Student: The target is a DUF6036 domain-containing protein from Gemmatimonadota: MTREQLEHAIRAACDVAKDTDLIIFGSQAILGEHPEAPAELRASVEVDVQPRNRPEGADAIDANLGELSLFHRTHGFYVHGVSIEAATLPRGWEDRTVPVSHPRFTRGHTGHCLESHDLAASKLFAFREKDRDFVRVLLVEGLVDPDLLEERIRLLPIDDEAEERLLRWLRITAGEL

The starting binder is: NDDDDEEELQNKLDDLYVITLDFIDGLLMAQYHYEQGKKESDTEKTLIIFIASLIAIHISFILQVKDVLNQ

A model of the two together, with the target as the first chain:
Amino acid sequence: MTREQLEHAIRAACDVAKDTDLIIFGSQAILGEHPEAPAELRASVEVDVQPRNRPEGADAIDANLGELSLFHRTHGFYVHGVSIEAATLPRGWEDRTVPVSHPRFTRGHTGHCLESHDLAASKLFAFREKDRDFVRVLLVEGLVDPDLLEERIRLLPIDDEAEERLLRWLRITAGEL
Amino acid sequence: NDDDDEEELQNKLDDLYVITLDFIDGLLMAQYHYEQGKKESDTEKTLIIFIASLIAIHISFILQVKDVLNQ
Repeated sequence: MTREQLEHAIRAACDVAKDTDLIIFGSQAILGEHPEAPAELRASVEVDVQPRNRPEGADAIDANLGELSLFHRTHGFYVHGVSIEAATLPRGWEDRTVPVSHPRFTRGHTGHCLESHDLAASKLFAFREKDRDFVRVLLVEGLVDPDLLEERIRLLPIDDEAEERLLRWLRITAGEL
Repeated sequence: NDDDDEEELQNKLDDLYVITLDFIDGLLMAQYHYEQGKKESDTEKTLIIFIASLIAIHISFILQVKDVLNQ
């Protein structure tokens, strides 16, 4: 996706949900902190959002703007309305979000994108091959720092075994850089 | 001066671009809600797709004009 498409998603989702603020997570949240991220990090056509003030609006977003919607078929990207509770996030993530707002391009509404290290930690917890590949590119491109990412992994609400698996993966992967 | 005039034109083009996209989205949402209520005729679906295609062509033209002005 592009930064312009993220801004479009903010306008459309806020209109559907009758909210002024979105929480933005998933891979394309990277466009908040890094609007010119490499193409490998922008390959997804899905942006995951929750209305910050009206979380019940997520279903309407998904119905109107989601996968296989007319919106998706017309614009080639889609907005997945989903509860933030579906994601496992580092403690304190709310205070680190990166705002995306413009009087014209977001119609004065704000998308609150996950900060890159919180995004990376959450993706590592999902631990699918595509999630590990995404975080590897973040590390290779120098968009996340391995030491800070370790700190964010320790802030995930996960058990010690899961945490150790993620930290082991990070140590091996960062050593291969 | 000339820079202020060019910036004003660019802002107007950006406004037109955003308004056009939001108009398309309004049409798409209206069609979605109509389909949930009852089946549409093939003629209505063809017209909606045709209008969306015309708007997409205008967006492409606006983007080309913006690129020229930024040179």

All structures and binding outcomes here are computed, not measured.

What do the binder edits D14V and L21Y do?

Tutor: They are expected to hurt, so the start remains our reference. In the first helix, D14 rests against target F105 and L21 against target H8. The variant cannot be placed reliably, leaving it unclear whether the lost charge or the bulkier ring matters.

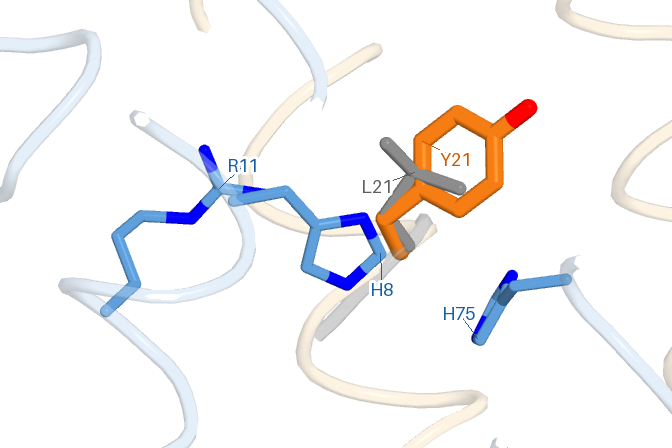
L21Y near target H8, R11 and H75, with the old side chain gray, the new one orange and target residues blue. Here and below, any dashes link polar atoms that lie close in one sampled model; the description keeps to bonds found in a majority of the models.

Student: What about L28N, Q31Y and K66Y?

Tutor: Predicted affinity is about the same, and the reference stays. Like leucine, N28 touches target L70, but it meets target T74 through a hydrogen bond. Y31 keeps glutamine's contact with that same L70, while second-helix position 66 makes no lasting contact either way.

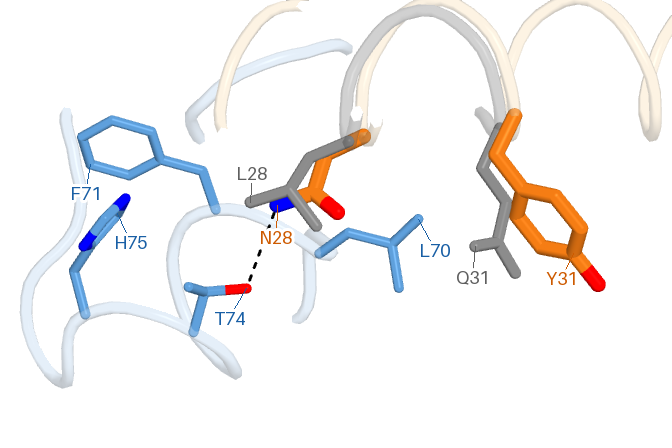
L28N and Q31Y beside target L70, F71, T74 and H75.

Student: And L13K, Y17K and Y32Q?

Tutor: This variant is expected to be a stronger binder and becomes the reference. Y17 only grazes target E4, whereas positively charged K17 forms a salt bridge with it. Y32 lies against target A63 and N64; Q32 instead hydrogen-bonds to the backbone of target A63 and L70 and touches S69. Position 13 stays out of contact. Either new polar link could contribute.

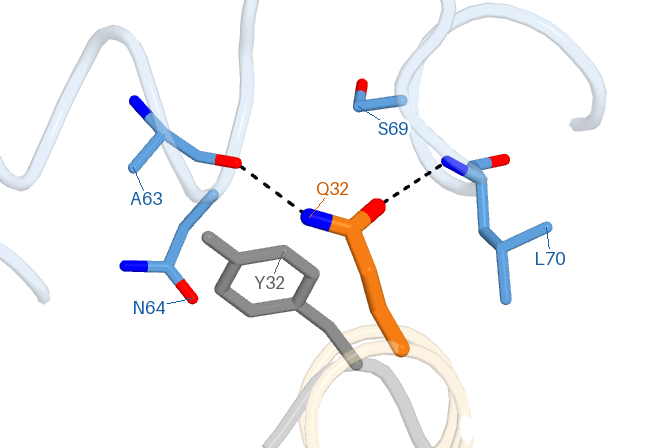
Y32Q among target A63, N64, S69 and L70.

Student: How do V18Q, L28Y and K66N fare?

Tutor: Predicted affinity is much lower. In the reference, V18 sits against target R11, L28 covers target L70 and T74, and K66 just brushes target H75. The variant has no dependable placement, so crowding by tyrosine is only a guess.

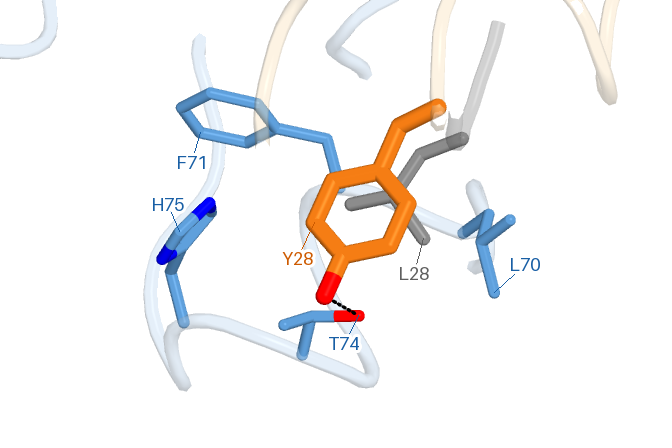
L28Y with target L70, F71, T74 and H75.

Student: What happens with I19F and I24F?

Tutor: They are expected to make little difference, and neither is kept. F24 settles against target T74, which isoleucine hardly reaches, while position 19 makes no lasting contact before or after. Extra contact at the edge apparently need not pay.

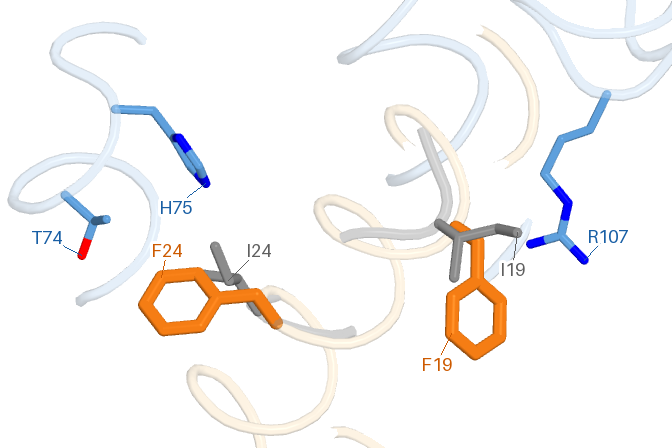
I24F and I19F near target T74, H75 and R107.

Student: And I24L with Q32M?

Tutor: The pair is expected to hurt. Position 24 still only skims target T74 and H75. M32 touches target N64 and S69 but has no amide to make glutamine's backbone hydrogen bonds, which is the likelier cost.

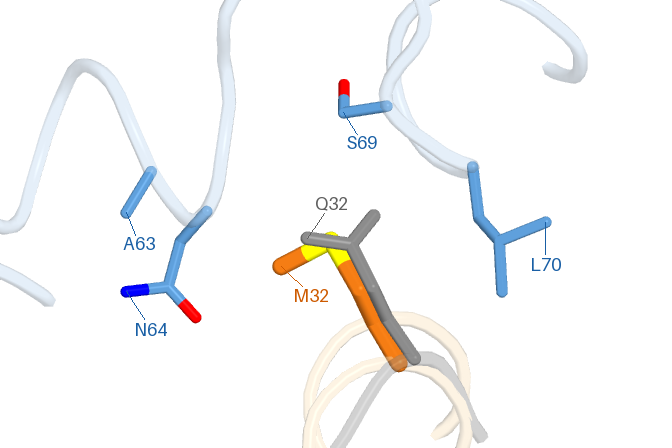
Q32M beside target A63, N64, S69 and L70.

Student: What comes of Q31L and G37A?

Tutor: Predicted affinity is much higher, making this the new reference. Both Q31 and L31 lean on target L70, but leucine offers it a fully nonpolar partner. Position 37 stays out of contact, though alanine generally steadies a helix better than glycine. Either effect could account for the gain.

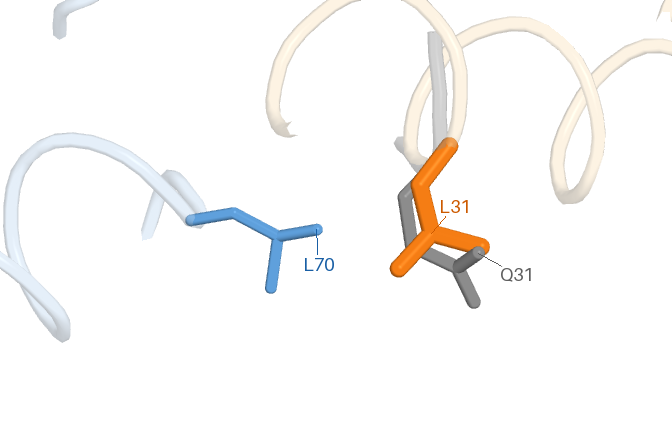
Q31L against target L70.

Student: How about K17S, I19E and L31M?

Tutor: The variant is expected to be a weaker binder. Short, uncharged S17 loses the salt bridge to target E4. E19 gains one with target R107, which isoleucine scarcely touches, and M31 still meets target L70. The new bridge seemingly cannot offset the other changes.

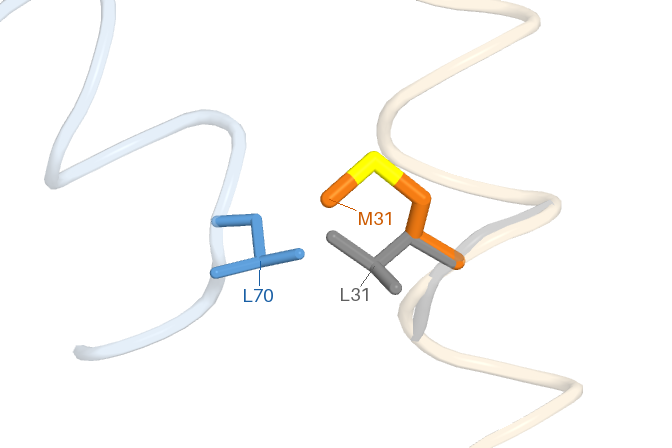
L31M next to target L70.

Student: What about K17Y and L28I?

Tutor: Predicted affinity is lower. Y17 offers target E4 a hydrogen bond in place of a salt bridge. I28 retains target L70 and T74, but binder Q32 shifts a backbone bond from target A63 to N64. Both the missing charge and isoleucine's different branching are plausible causes.

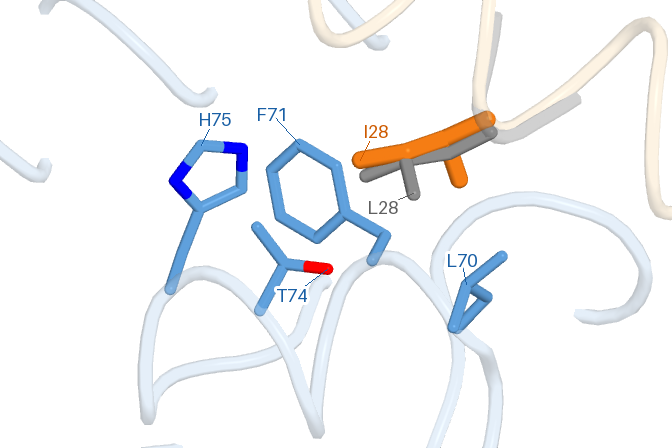
L28I alongside target L70, F71, T74 and H75.

Student: And N11D, L28F and Q32Y?

Tutor: Together they are expected to hurt. N11 hydrogen-bonds to target R104, yet D11 loses contact despite its complementary charge. F28 adds target F71 to leucine's partners, while binder L31 loses target L70. Y32 returns to target A63 and N64 without the backbone bonds. The rings may disturb the local fit.

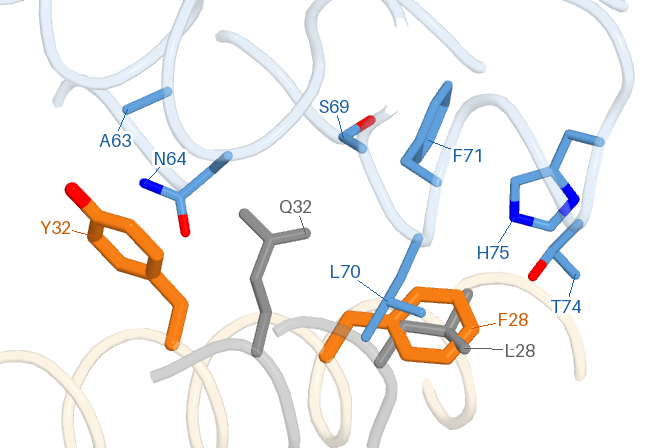
L28F and Q32Y around target A63, N64, S69, L70, F71, T74 and H75.

Student: What do E8K, L21I and M29I do?

Tutor: They are expected to help, and all three enter the reference. I21 nestles against target H8, which L21 only grazes in the preceding reference. I29 keeps methionine's contact with target N64 but gives up V16. Binder position 8 has no lasting contact. A closer fit at 21 may contribute, though no edit is isolated.

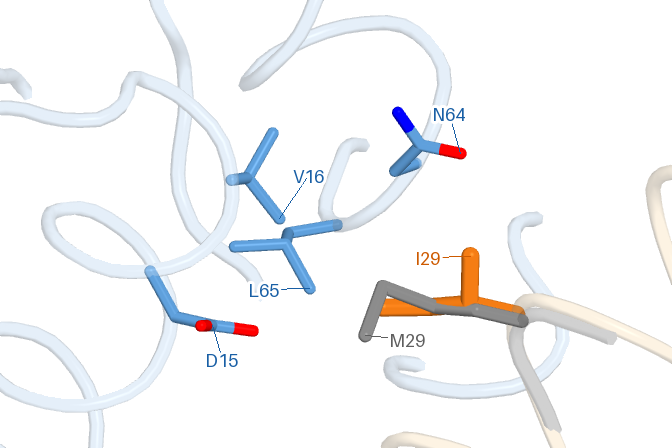
M29I near target D15, V16, N64 and L65.

Student: How do D22K and Q32E turn out?

Tutor: This is expected to be a far weaker binder, with no reliable placement. D22 bridges target R11 and R107, so lysine there probably meets repulsion. Unlike glutamine, charged glutamate at 32 cannot donate hydrogen bonds to the target's backbone carbonyls.

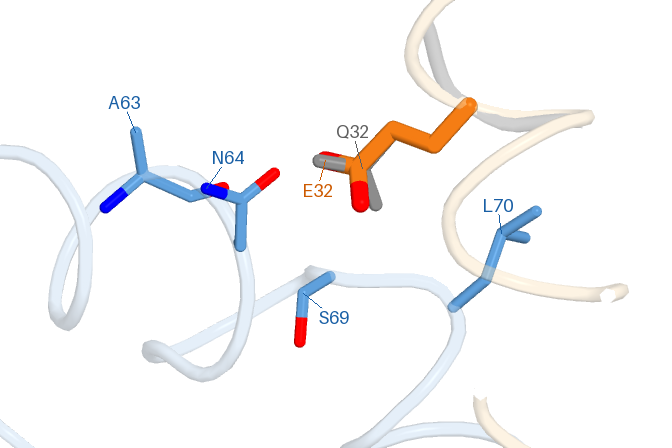
Q32E, overlaid on the reference's pose, with target A63, N64, S69 and L70.

Student: What about N11R, D15L and Q32L?

Tutor: Predicted affinity is far lower. The binder's new R11 loses asparagine's hydrogen bonds to target R104. L15 touches target R104 and F105 but forfeits aspartate's salt bridge. L32 reaches only target N64, without backbone bonds. Binder D67 picks up a bridge to target R104, apparently too little compensation.

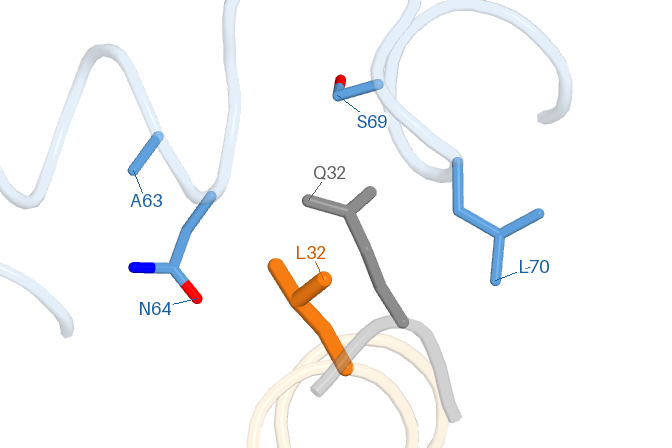
Q32L with target A63, N64, S69 and L70.

Student: And I21Q, L28N and I29M?

Tutor: These edits are expected to hurt. Q21 keeps target H8 and adds a hydrogen bond to target R11, N28 again hydrogen-bonds to target T74, and M29 regains target V16. Binder Q32, however, loses its bond to target A63. Since N28 also appears in a neutral variant, it cannot simply be blamed.

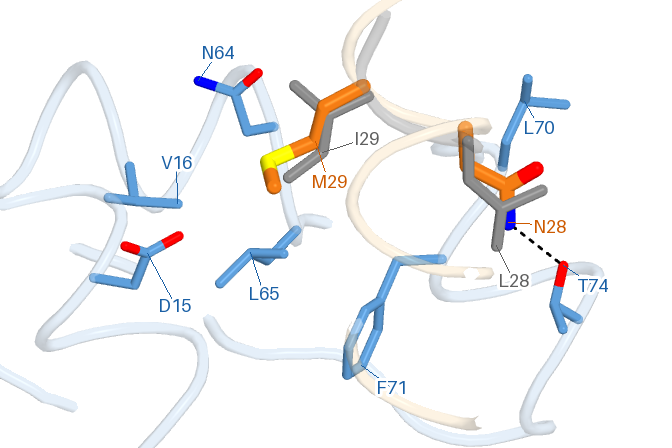
L28N and I29M near target D15, V16, N64, L65, L70, F71 and T74.

Student: What happens with D14K and L28K?

Tutor: Predicted affinity is much lower. K14 still touches target F105, and K28 keeps target L70 while hydrogen-bonding to T74. Elsewhere, binder N11 loses its side-chain hold on target R104, and binder K17 its bridge to target E4. Added positive charge near the target's arginines may shift the helix.

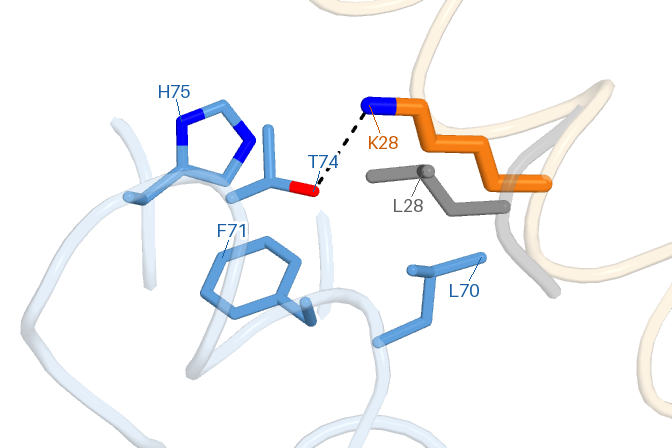
L28K beside target L70, F71, T74 and H75.

Student: How about N11W and D22E?

Tutor: The variant is expected to be a weaker binder. W11 lies against target R104 without asparagine's hydrogen bonds. The longer E22 preserves the salt bridges to target R11 and R107, so position 11 seems the likelier cause.

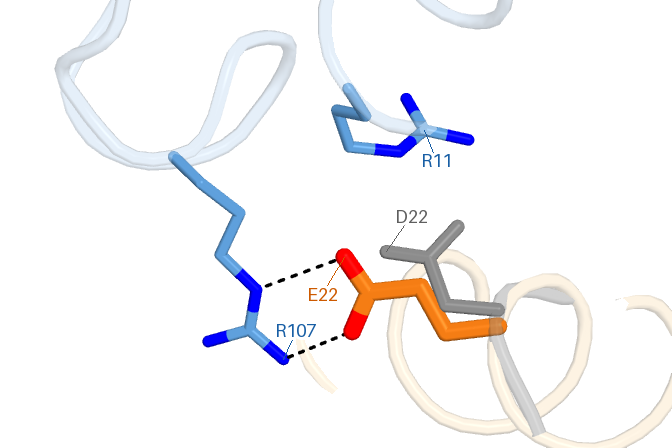
D22E with target R11 and R107.

Student: Which design is best overall?

Tutor: The reference carrying E8K, L13K, Y17K, L21I, M29I, Q31L, Y32Q and G37A, with a confidently modelled interface and much higher predicted affinity than the start: NDDDDEEKLQNKKDDLKVITIDFIDGLLIALQHYEQAKKESDTEKTLIIFIASLIAIHISFILQVKDVLNQ

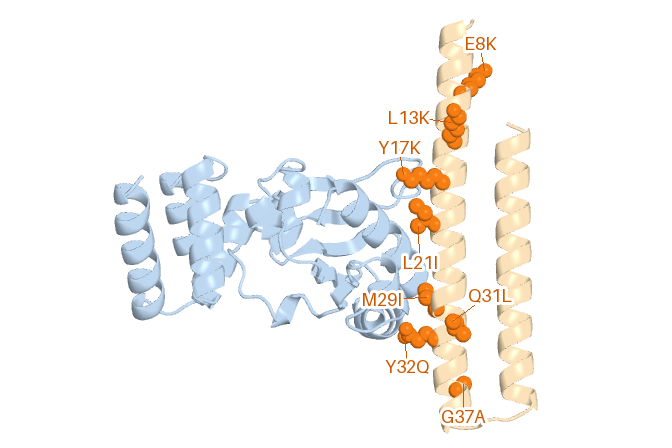
The final complex, with the target pale blue, the binder pale orange and side chains that differ from the start as orange spheres.

Student: What does this target want from a binder?

Tutor: The predictions favor one helix carrying nearly the whole interface. Toward its beginning, they favor polar partners: N11 and D15 for target R104, K17 for target E4, and an acid at 22 for target R11 and R107. Binder D14 rests on target F105, and D25 hydrogen-bonds to target H8 and H75, though D25 is never varied.

Medium-sized nonpolar side chains supply the packing: V18 against target R11, I21 against target H8, I29 against target N64, and L28 and L31 around target L70. At 32, the predictions favor glutamine, whose amide reaches the target's backbone.

They disfavor variants that put lysine at 14 or 22, replace N11, remove the charge at 15 or 17, place a ring or charge at 28, or give up Q32. Because edits always come in groups, each of these preferences is an inference.